# Shaping a minibinder against a LytTR-type domain

A phenylalanine on one of the target's helices sits amid a greasy patch, with an open strand edge nearby. The target is an HTH LytTR-type domain-containing protein from a Bacteroidales bacterium, and the binder is a 66-residue miniprotein. Nothing here is measured: the structures are computed, and every verdict on binding is inferred from them.

Target sequence: MKNEDHFDINYFANCGKIVYCEADGSYSDIIFLNGKKHKISKNLIQISMHLPRDVFFRCHRSFLINTFRITGFDIINRTILLDGKYEVPISSGKLKKIDCKISEFTKYKIINMIRQEHDI

Starting binder: QEYIIARFLAAFQVAEALDAGAEEVDIEVYDENGELIIKKEFKAKEEFRKNPKGGVNIYDLLKKLQ

Computed backbone of the complex, before any changes:
Amino acid sequence: MKNEDHFDINYFANCGKIVYCEADGSYSDIIFLNGKKHKISKNLIQISMHLPRDVFFRCHRSFLINTFRITGFDIINRTILLDGKYEVPISSGKLKKIDCKISEFTKYKIINMIRQEHDI
Amino acid sequence: QEYIIARFLAAFQVAEALDAGAEEVDIEVYDENGELIIKKEFKAKEEFRKNPKGGVNIYDLLKKLQ
Repeated sequence: MKNEDHFDINYFANCGKIVYCEADGSYSDIIFLNGKKHKISKNLIQISMHLPRDVFFRCHRSFLINTFRITGFDIINRTILLDGKYEVPISSGKLKKIDCKISEFTKYKIINMIRQEHDI
Repeated sequence: QEYIIARFLAAFQVAEALDAGAEEVDIEVYDENGELIIKKEFKAKEEFRKNPKGGVNIYDLLKKLQ
């Protein structure tokens, strides 16, 4: 399906599946965990209004990222690695703020125990 | 609003595990003082619901995690 506005019905409900959003002129691309890209006719400000602001961060004028997907952070090259494969620029003025956000996440220790049918 | 970040962290991990095929996910979250602040069990049969995209709805997980 090639409907550029199709996705925005359930942005919040599906936000955990978003890796990042990238500005593309009057459009934006939304990149999902499965590698699929949806183009929509909304700018990043409009998209961010439908997403949890505690989780999504405008790291660059052209990028809005899911901070829970950060897997690497290169201060020297000013890039963020998402899901081990997407390199995204971060503006130098955002470096301290993103570091503070990441530090806030590390205050919590999360333990999950996953069961599959044959494991228990 | 309390522990909103912790609830999102937990919800995203639960959703990922259920979407990957887990039948159950038990989750515990501890704060910086080592205090247990969230302890919940999620079962795939109970969490899946119809929607245009399929999968687990973060909104439903967040409601259960409060």

That phenylalanine is the target's Phe68. The binder lays its first helix across it and pairs its first strand with the target's strand from Lys109 to Arg115. Each candidate carries a few swaps, always in the binder, and is compared with the reference, the best design so far.

1. What happens on changing glutamate 24 to methionine and glutamate 32 to isoleucine? Predicted binding is about the same. Met24 gives up a salt bridge to the target's Arg115, but both positions keep their packing and backbone hydrogen bonds, to Arg115 and Lys107 respectively. Those may matter more than the charges. The starting design remains the reference.

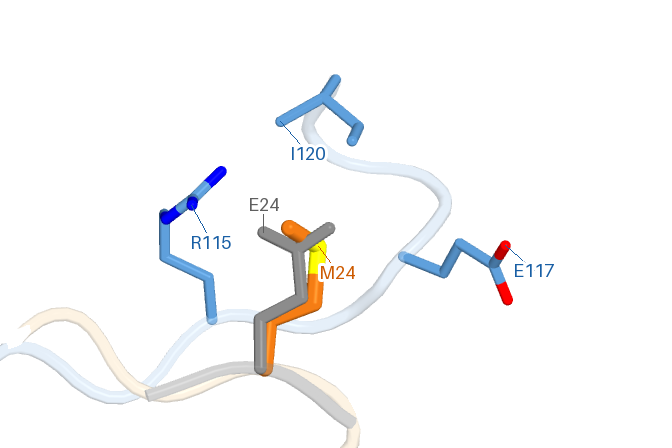
Glutamate 24 to methionine near the target's Arg115 and Glu117, with the old side chain gray, the new one orange and target residues blue. The close-ups each come from a single predicted structure, whose polar contacts are dashed; the text follows the consensus of the predictions, so the two can differ.

2. How about glutamine 13 to tyrosine, glutamate 28 to tryptophan and isoleucine 58 to histidine? The modelled interaction gets far weaker, with no reliable placement of the binder. In the reference, these positions hydrogen-bond to the target's Asn112, pair with Ile111 and rest against Cys15, respectively. The new rings may crowd the interface, but none can be singled out.

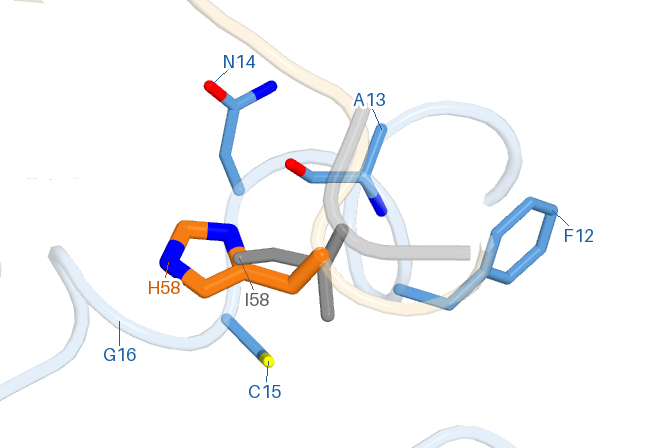
Isoleucine 58 to histidine beside the target's Ala13, Asn14 and Cys15.

3. What do phenylalanine 8 to isoleucine and glutamate 23 to glutamine do? They are predicted to impair binding severely, leaving the docking uncertain. Gln23 removes a negative charge near the target's Glu117, which ought to be harmless. Suspicion falls instead on losing the ring that covers the target's Pro52, Val55 and Phe68.

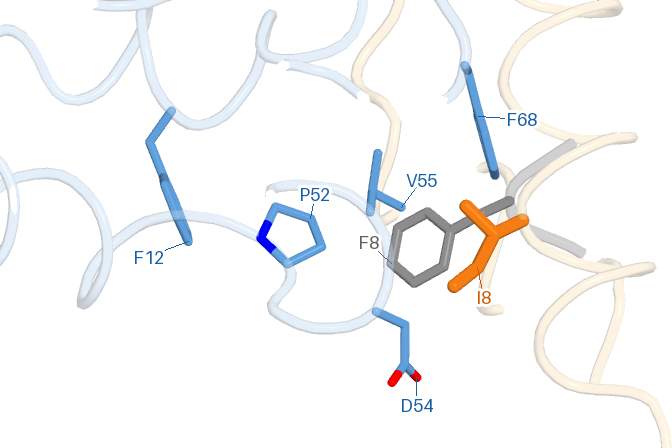
Phenylalanine 8 to isoleucine among the target's Pro52, Val55 and Phe68.

4. And leucine 9 to glutamate with phenylalanine 12 to leucine? This pair is expected to reduce affinity sharply, and no convincing complex emerges. Leu9 normally nestles against the target's Phe68, Phe105 and Ile110, a costly place to bury a charge. The binder's Phe12 spans Cys15, Gly16, Val55 and Phe68, which leucine may cover less well.

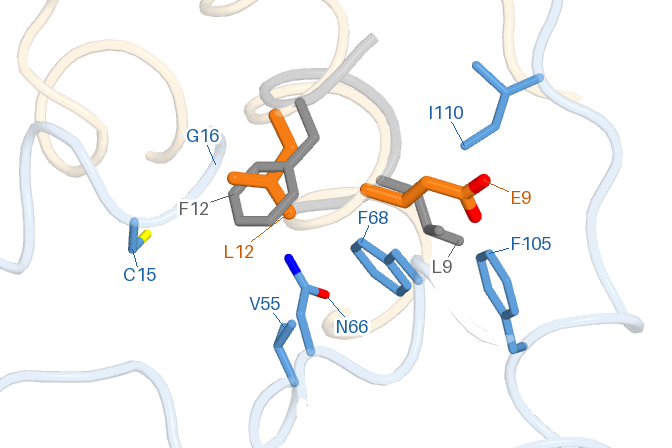
Leucine 9 to glutamate and phenylalanine 12 to leucine around the target's Val55, Phe68 and Phe105.

5. How does phenylalanine 12 to glutamate fare alongside glutamine 13 to tyrosine? It is far inferior by the score, with no dependable binding geometry. A carboxylate replaces the ring in a largely nonpolar pocket, while the glutamine that bonds to the target's Asn112 is gone. Either could be responsible.

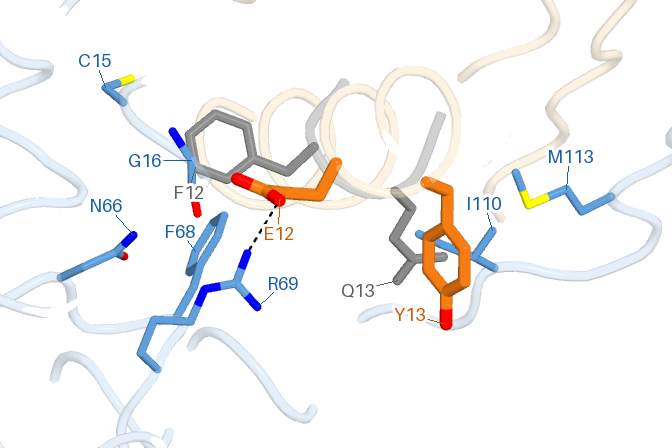
Phenylalanine 12 to glutamate and glutamine 13 to tyrosine near the target's Phe68, Arg69 and Ile110.

6. What comes of alanine 22 to tyrosine and tyrosine 30 to glutamate? The modelled interaction becomes much weaker, and the binder's position is unresolved. Ala22 only grazes the target, whereas Tyr30 pairs with the backbone of Lys109 and lies on Ile111. Glutamate probably makes a poor cover for that isoleucine, though bulk at 22 may also hurt.

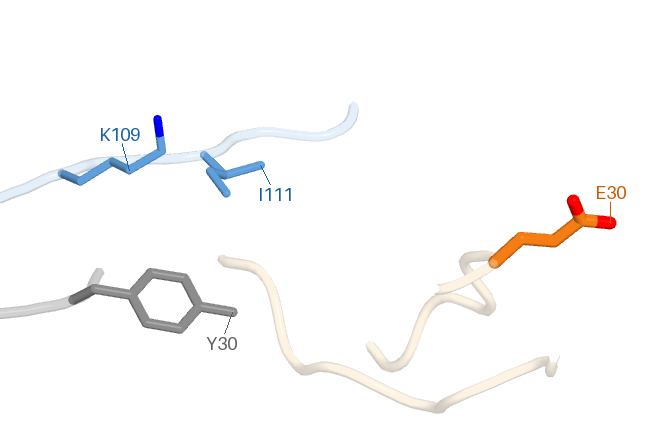
Tyrosine 30 to glutamate, overlaid on the earlier design's pose by the target's Lys109 and Ile111.

7. What about glutamate 16 to aspartate and glycine 54 to glutamate? Together they are predicted to improve binding. The shorter Asp16 keeps the salt bridge to the target's Arg69. Position 54, previously just brushing Asn14 and Lys17, now makes a backbone hydrogen bond with the target's Lys17. That bond is a plausible source of the gain, though neither swap is tested alone. Both carry forward in the new reference.

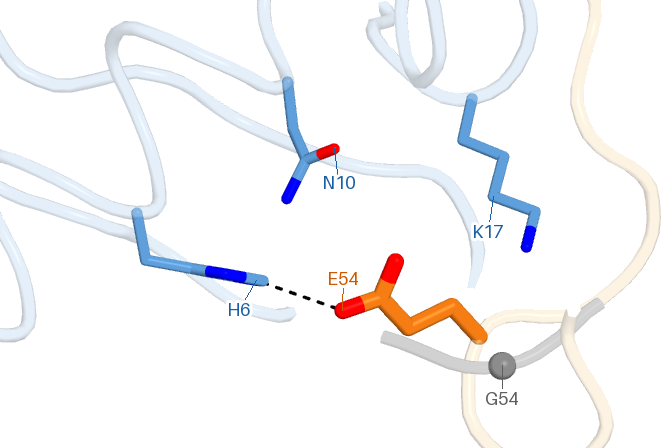
Glycine 54 to glutamate near the target's His6, Asn10 and Lys17.

8. Where do tyrosine 30 to threonine and isoleucine 58 to leucine lead? To a far weaker modelled interaction, without a trustworthy pose. Threonine suits strands but offers the target's Ile111 much less surface. Leucine moves the branch point of a side chain fitted against the target's Ala13 and Cys15. Both changes might loosen the packing.

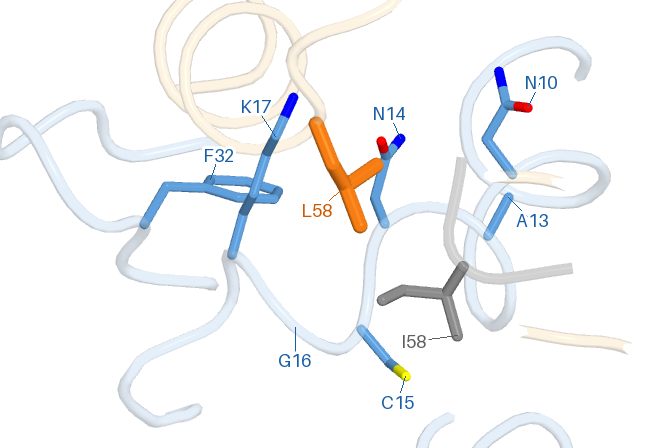
Isoleucine 58 to leucine, overlaid on the earlier design's pose by the target's Ala13 and Cys15.

9. What follows from phenylalanine 12 to tryptophan and valine 25 to methionine? They are expected to reduce affinity greatly. Trp12 trades the target's Val55 for Phe56, and Met25 adds Asn112 to its contact with Ile114. Meanwhile the binder's Glu54 loses its bond to Lys17, and both Phe8 and Ile58 lose some packing. The extra bulk seems to push neighboring contacts apart.

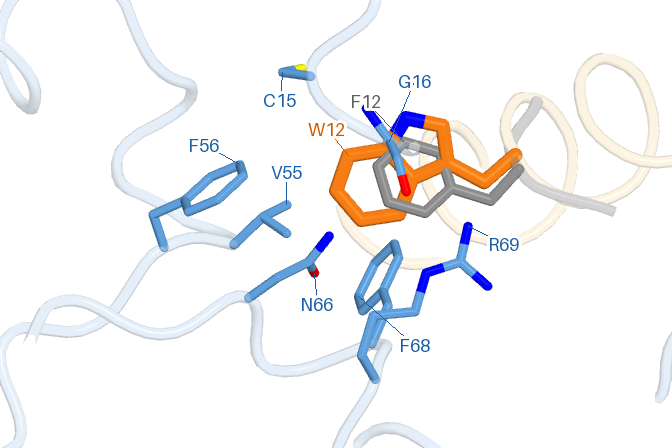
Phenylalanine 12 to tryptophan among the target's Val55, Phe56 and Phe68.

10. How do glutamine 13 to threonine and tyrosine 59 to histidine compare? The modelled interaction gets stronger. Thr13 rests against the target's Asn112, giving up the hydrogen bond there and the contact with Ile110. His59 stays on the target's Phe12 but leaves Ala13, and the binder's Asp31 now meets Tyr108. These contacts do not clearly explain the gain. The reference takes on both swaps.

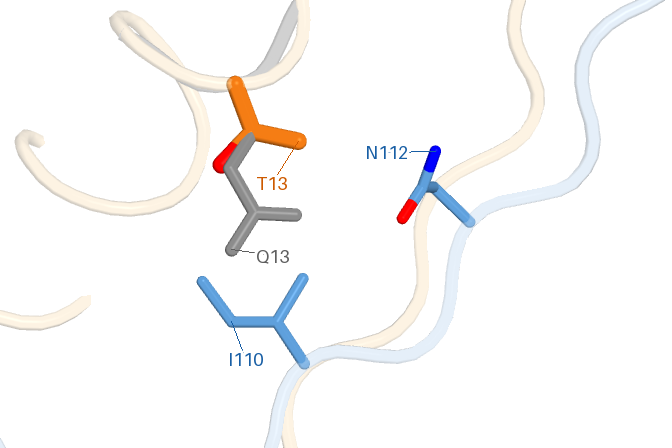
Glutamine 13 to threonine beside the target's Ile110 and Asn112.

11. What is the effect of isoleucine 4 to valine, aspartate 16 to glutamine and glutamate 24 to aspartate? The trio is predicted to impair binding badly. Val4 gains contact with the target's Asp54, but neutral Gln16 loses the Arg69 salt bridge, and Asp24 keeps only its backbone bond to Arg115. The binder's Asp19 also loses a salt bridge to Lys17. Weaker charge pairing is a likely contributor.

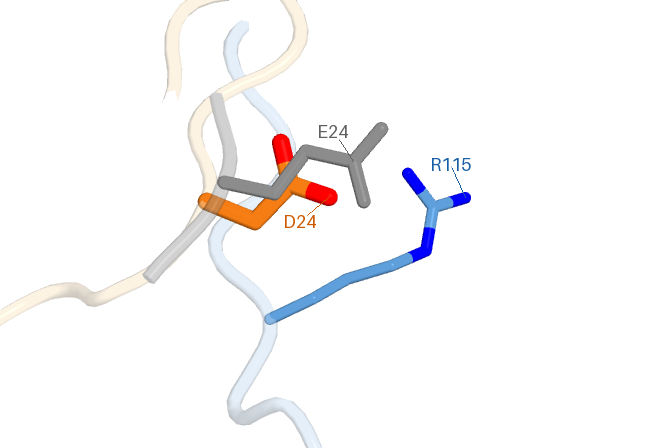
Glutamate 24 to aspartate beside the target's Arg115.

12. And tyrosine 3 to histidine with lysine 53 to glutamate? The score is essentially level, so the reference stands. His3 hydrogen-bonds to the target's Tyr108 where tyrosine leaned on it, perhaps an even exchange. Position 53 has no lasting target contact with either charge.

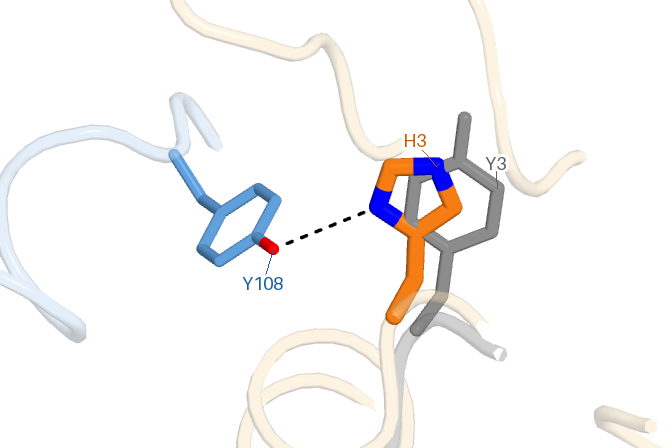
Tyrosine 3 to histidine beside the target's Tyr108.

13. What happens with alanine 22 to tryptophan and isoleucine 37 to alanine? Expected affinity falls steeply, and the binder cannot be placed with confidence. Alanine removes most of a side chain that supports the target's Tyr108. Tryptophan may not fit where Ala22 skims Ile114, Arg115 and Gln116, echoing the tyrosine in candidate 6.

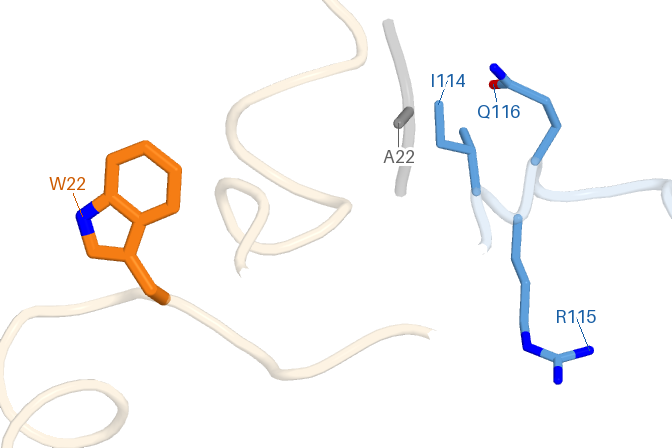
Alanine 22 to tryptophan, overlaid on the earlier design's pose by the target's Ile114, Arg115 and Gln116.

14. How about glutamine 1 to serine and glutamate 28 to serine? Predicted binding hardly moves, and neither swap is adopted here. Position 1 makes no consistent contact either way. Position 28 holds the target's Ile111 through its backbone, which serine does just as glutamate does.

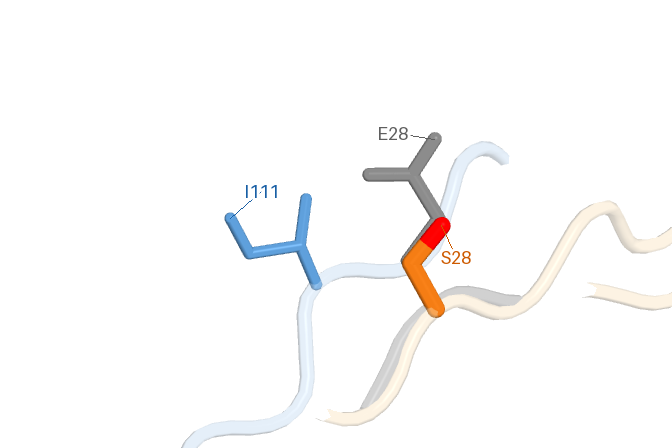
Glutamate 28 to serine beside the target's Ile111.

15. What do alanine 6 to aspartate and aspartate 26 to glutamate bring? A candidate far inferior by the score, whose docking is unclear. Ala6 sits against the target's Tyr108, probably an awkward spot for a charge. Asp26 pairs with Met113 through its backbone, so lengthening it looks milder, but the effects are not separated.

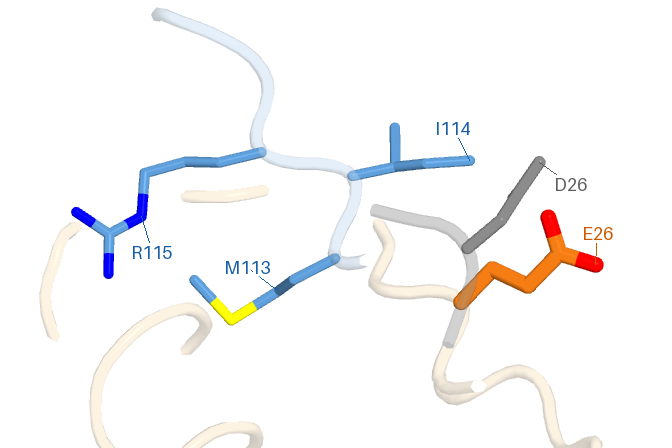
Aspartate 26 to glutamate near the target's Met113 and Arg115.

16. What of glutamate 24 to leucine and isoleucine 58 to valine? They are expected to reduce affinity. Leu24 preserves the packing and backbone bond with the target's Arg115. Val58 keeps its backbone bond to Ala13 but no longer packs against Ala13 or Cys15. Since methionine is tolerated at 24 in candidate 1, the smaller residue at 58 is the likelier cause.

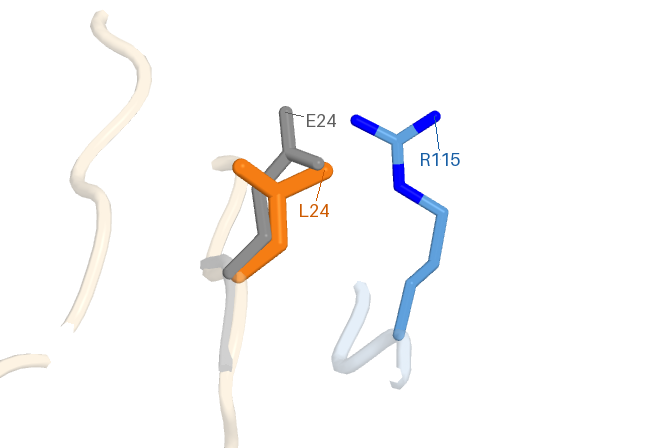
Glutamate 24 to leucine beside the target's Arg115.

17. How does the binder respond to glutamine 1 to serine, leucine 9 to valine and glutamate 28 to serine? The modelled interaction gets stronger, and all three swaps are kept. The serines alone make little difference in candidate 14, which points to Val9. It retains the target's Phe68, Phe105 and Ile110 while releasing Tyr108, and Ser28 still pairs with Ile111. A smaller side chain may seat the helix better, although the contacts show no gain that explains it.

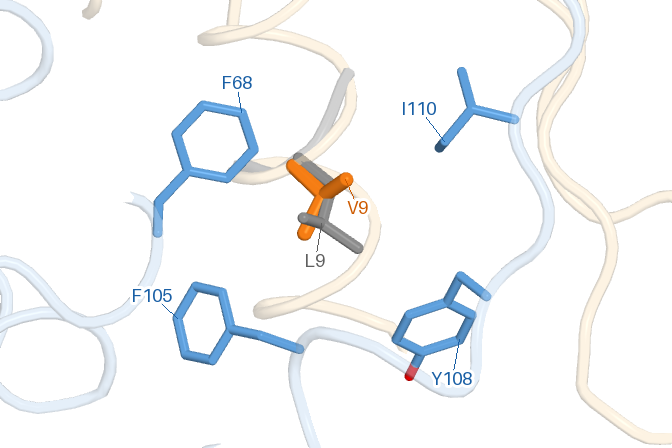
Leucine 9 to valine among the target's Phe68, Phe105, Tyr108 and Ile110.

Candidate 17 is the best design overall, carrying Ser1, Val9, Thr13, Asp16, Ser28, Glu54 and His59. It is far superior to the start by the score, and its interface is predicted with confidence.

Final binder: SEYIIARFVAAFTVADALDAGAEEVDISVYDENGELIIKKEFKAKEEFRKNPKEGVNIHDLLKKLQ

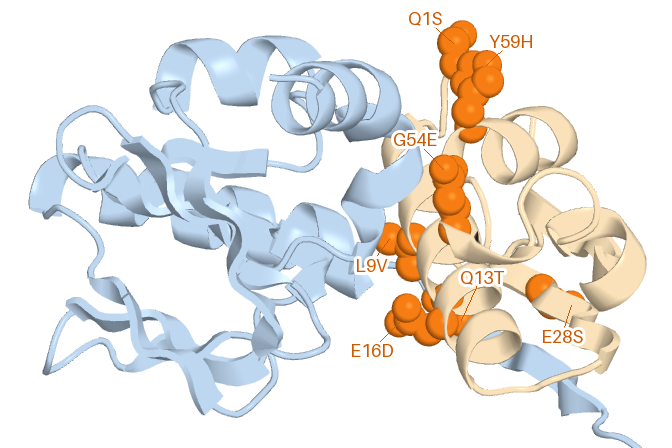
The final complex, with the target pale blue, the binder pale orange and side chains that differ from the start as orange spheres.

So what does this target want? The predictions favor a hydrophobic helix face over the patch around the target's Phe68, with phenylalanine at binder positions 8 and 12 and a compact valine at 9. Small Ala6 and nonpolar Ile37 meet the target's Tyr108, while Ile58 fits against Ala13 and Cys15.

Along the strand, the predictions favor backbone pairing through binder positions 24, 26, 28 and 30. Some side-chain variety is tolerated at 24 and 28, but Tyr30 is best left covering the target's Ile111. Around the rim, the favored design has an acid at 16 for the target's Arg69, Asp19 and Glu54 by Lys17, and the smaller polar pair Thr13 and His59.

Because swaps come in groups, the warnings are inferences. The predictions argue against charges at binder positions 6, 9 and 12, large rings at 13 and 22, resizing Phe12, and trimming or reshaping Tyr30 and Ile58.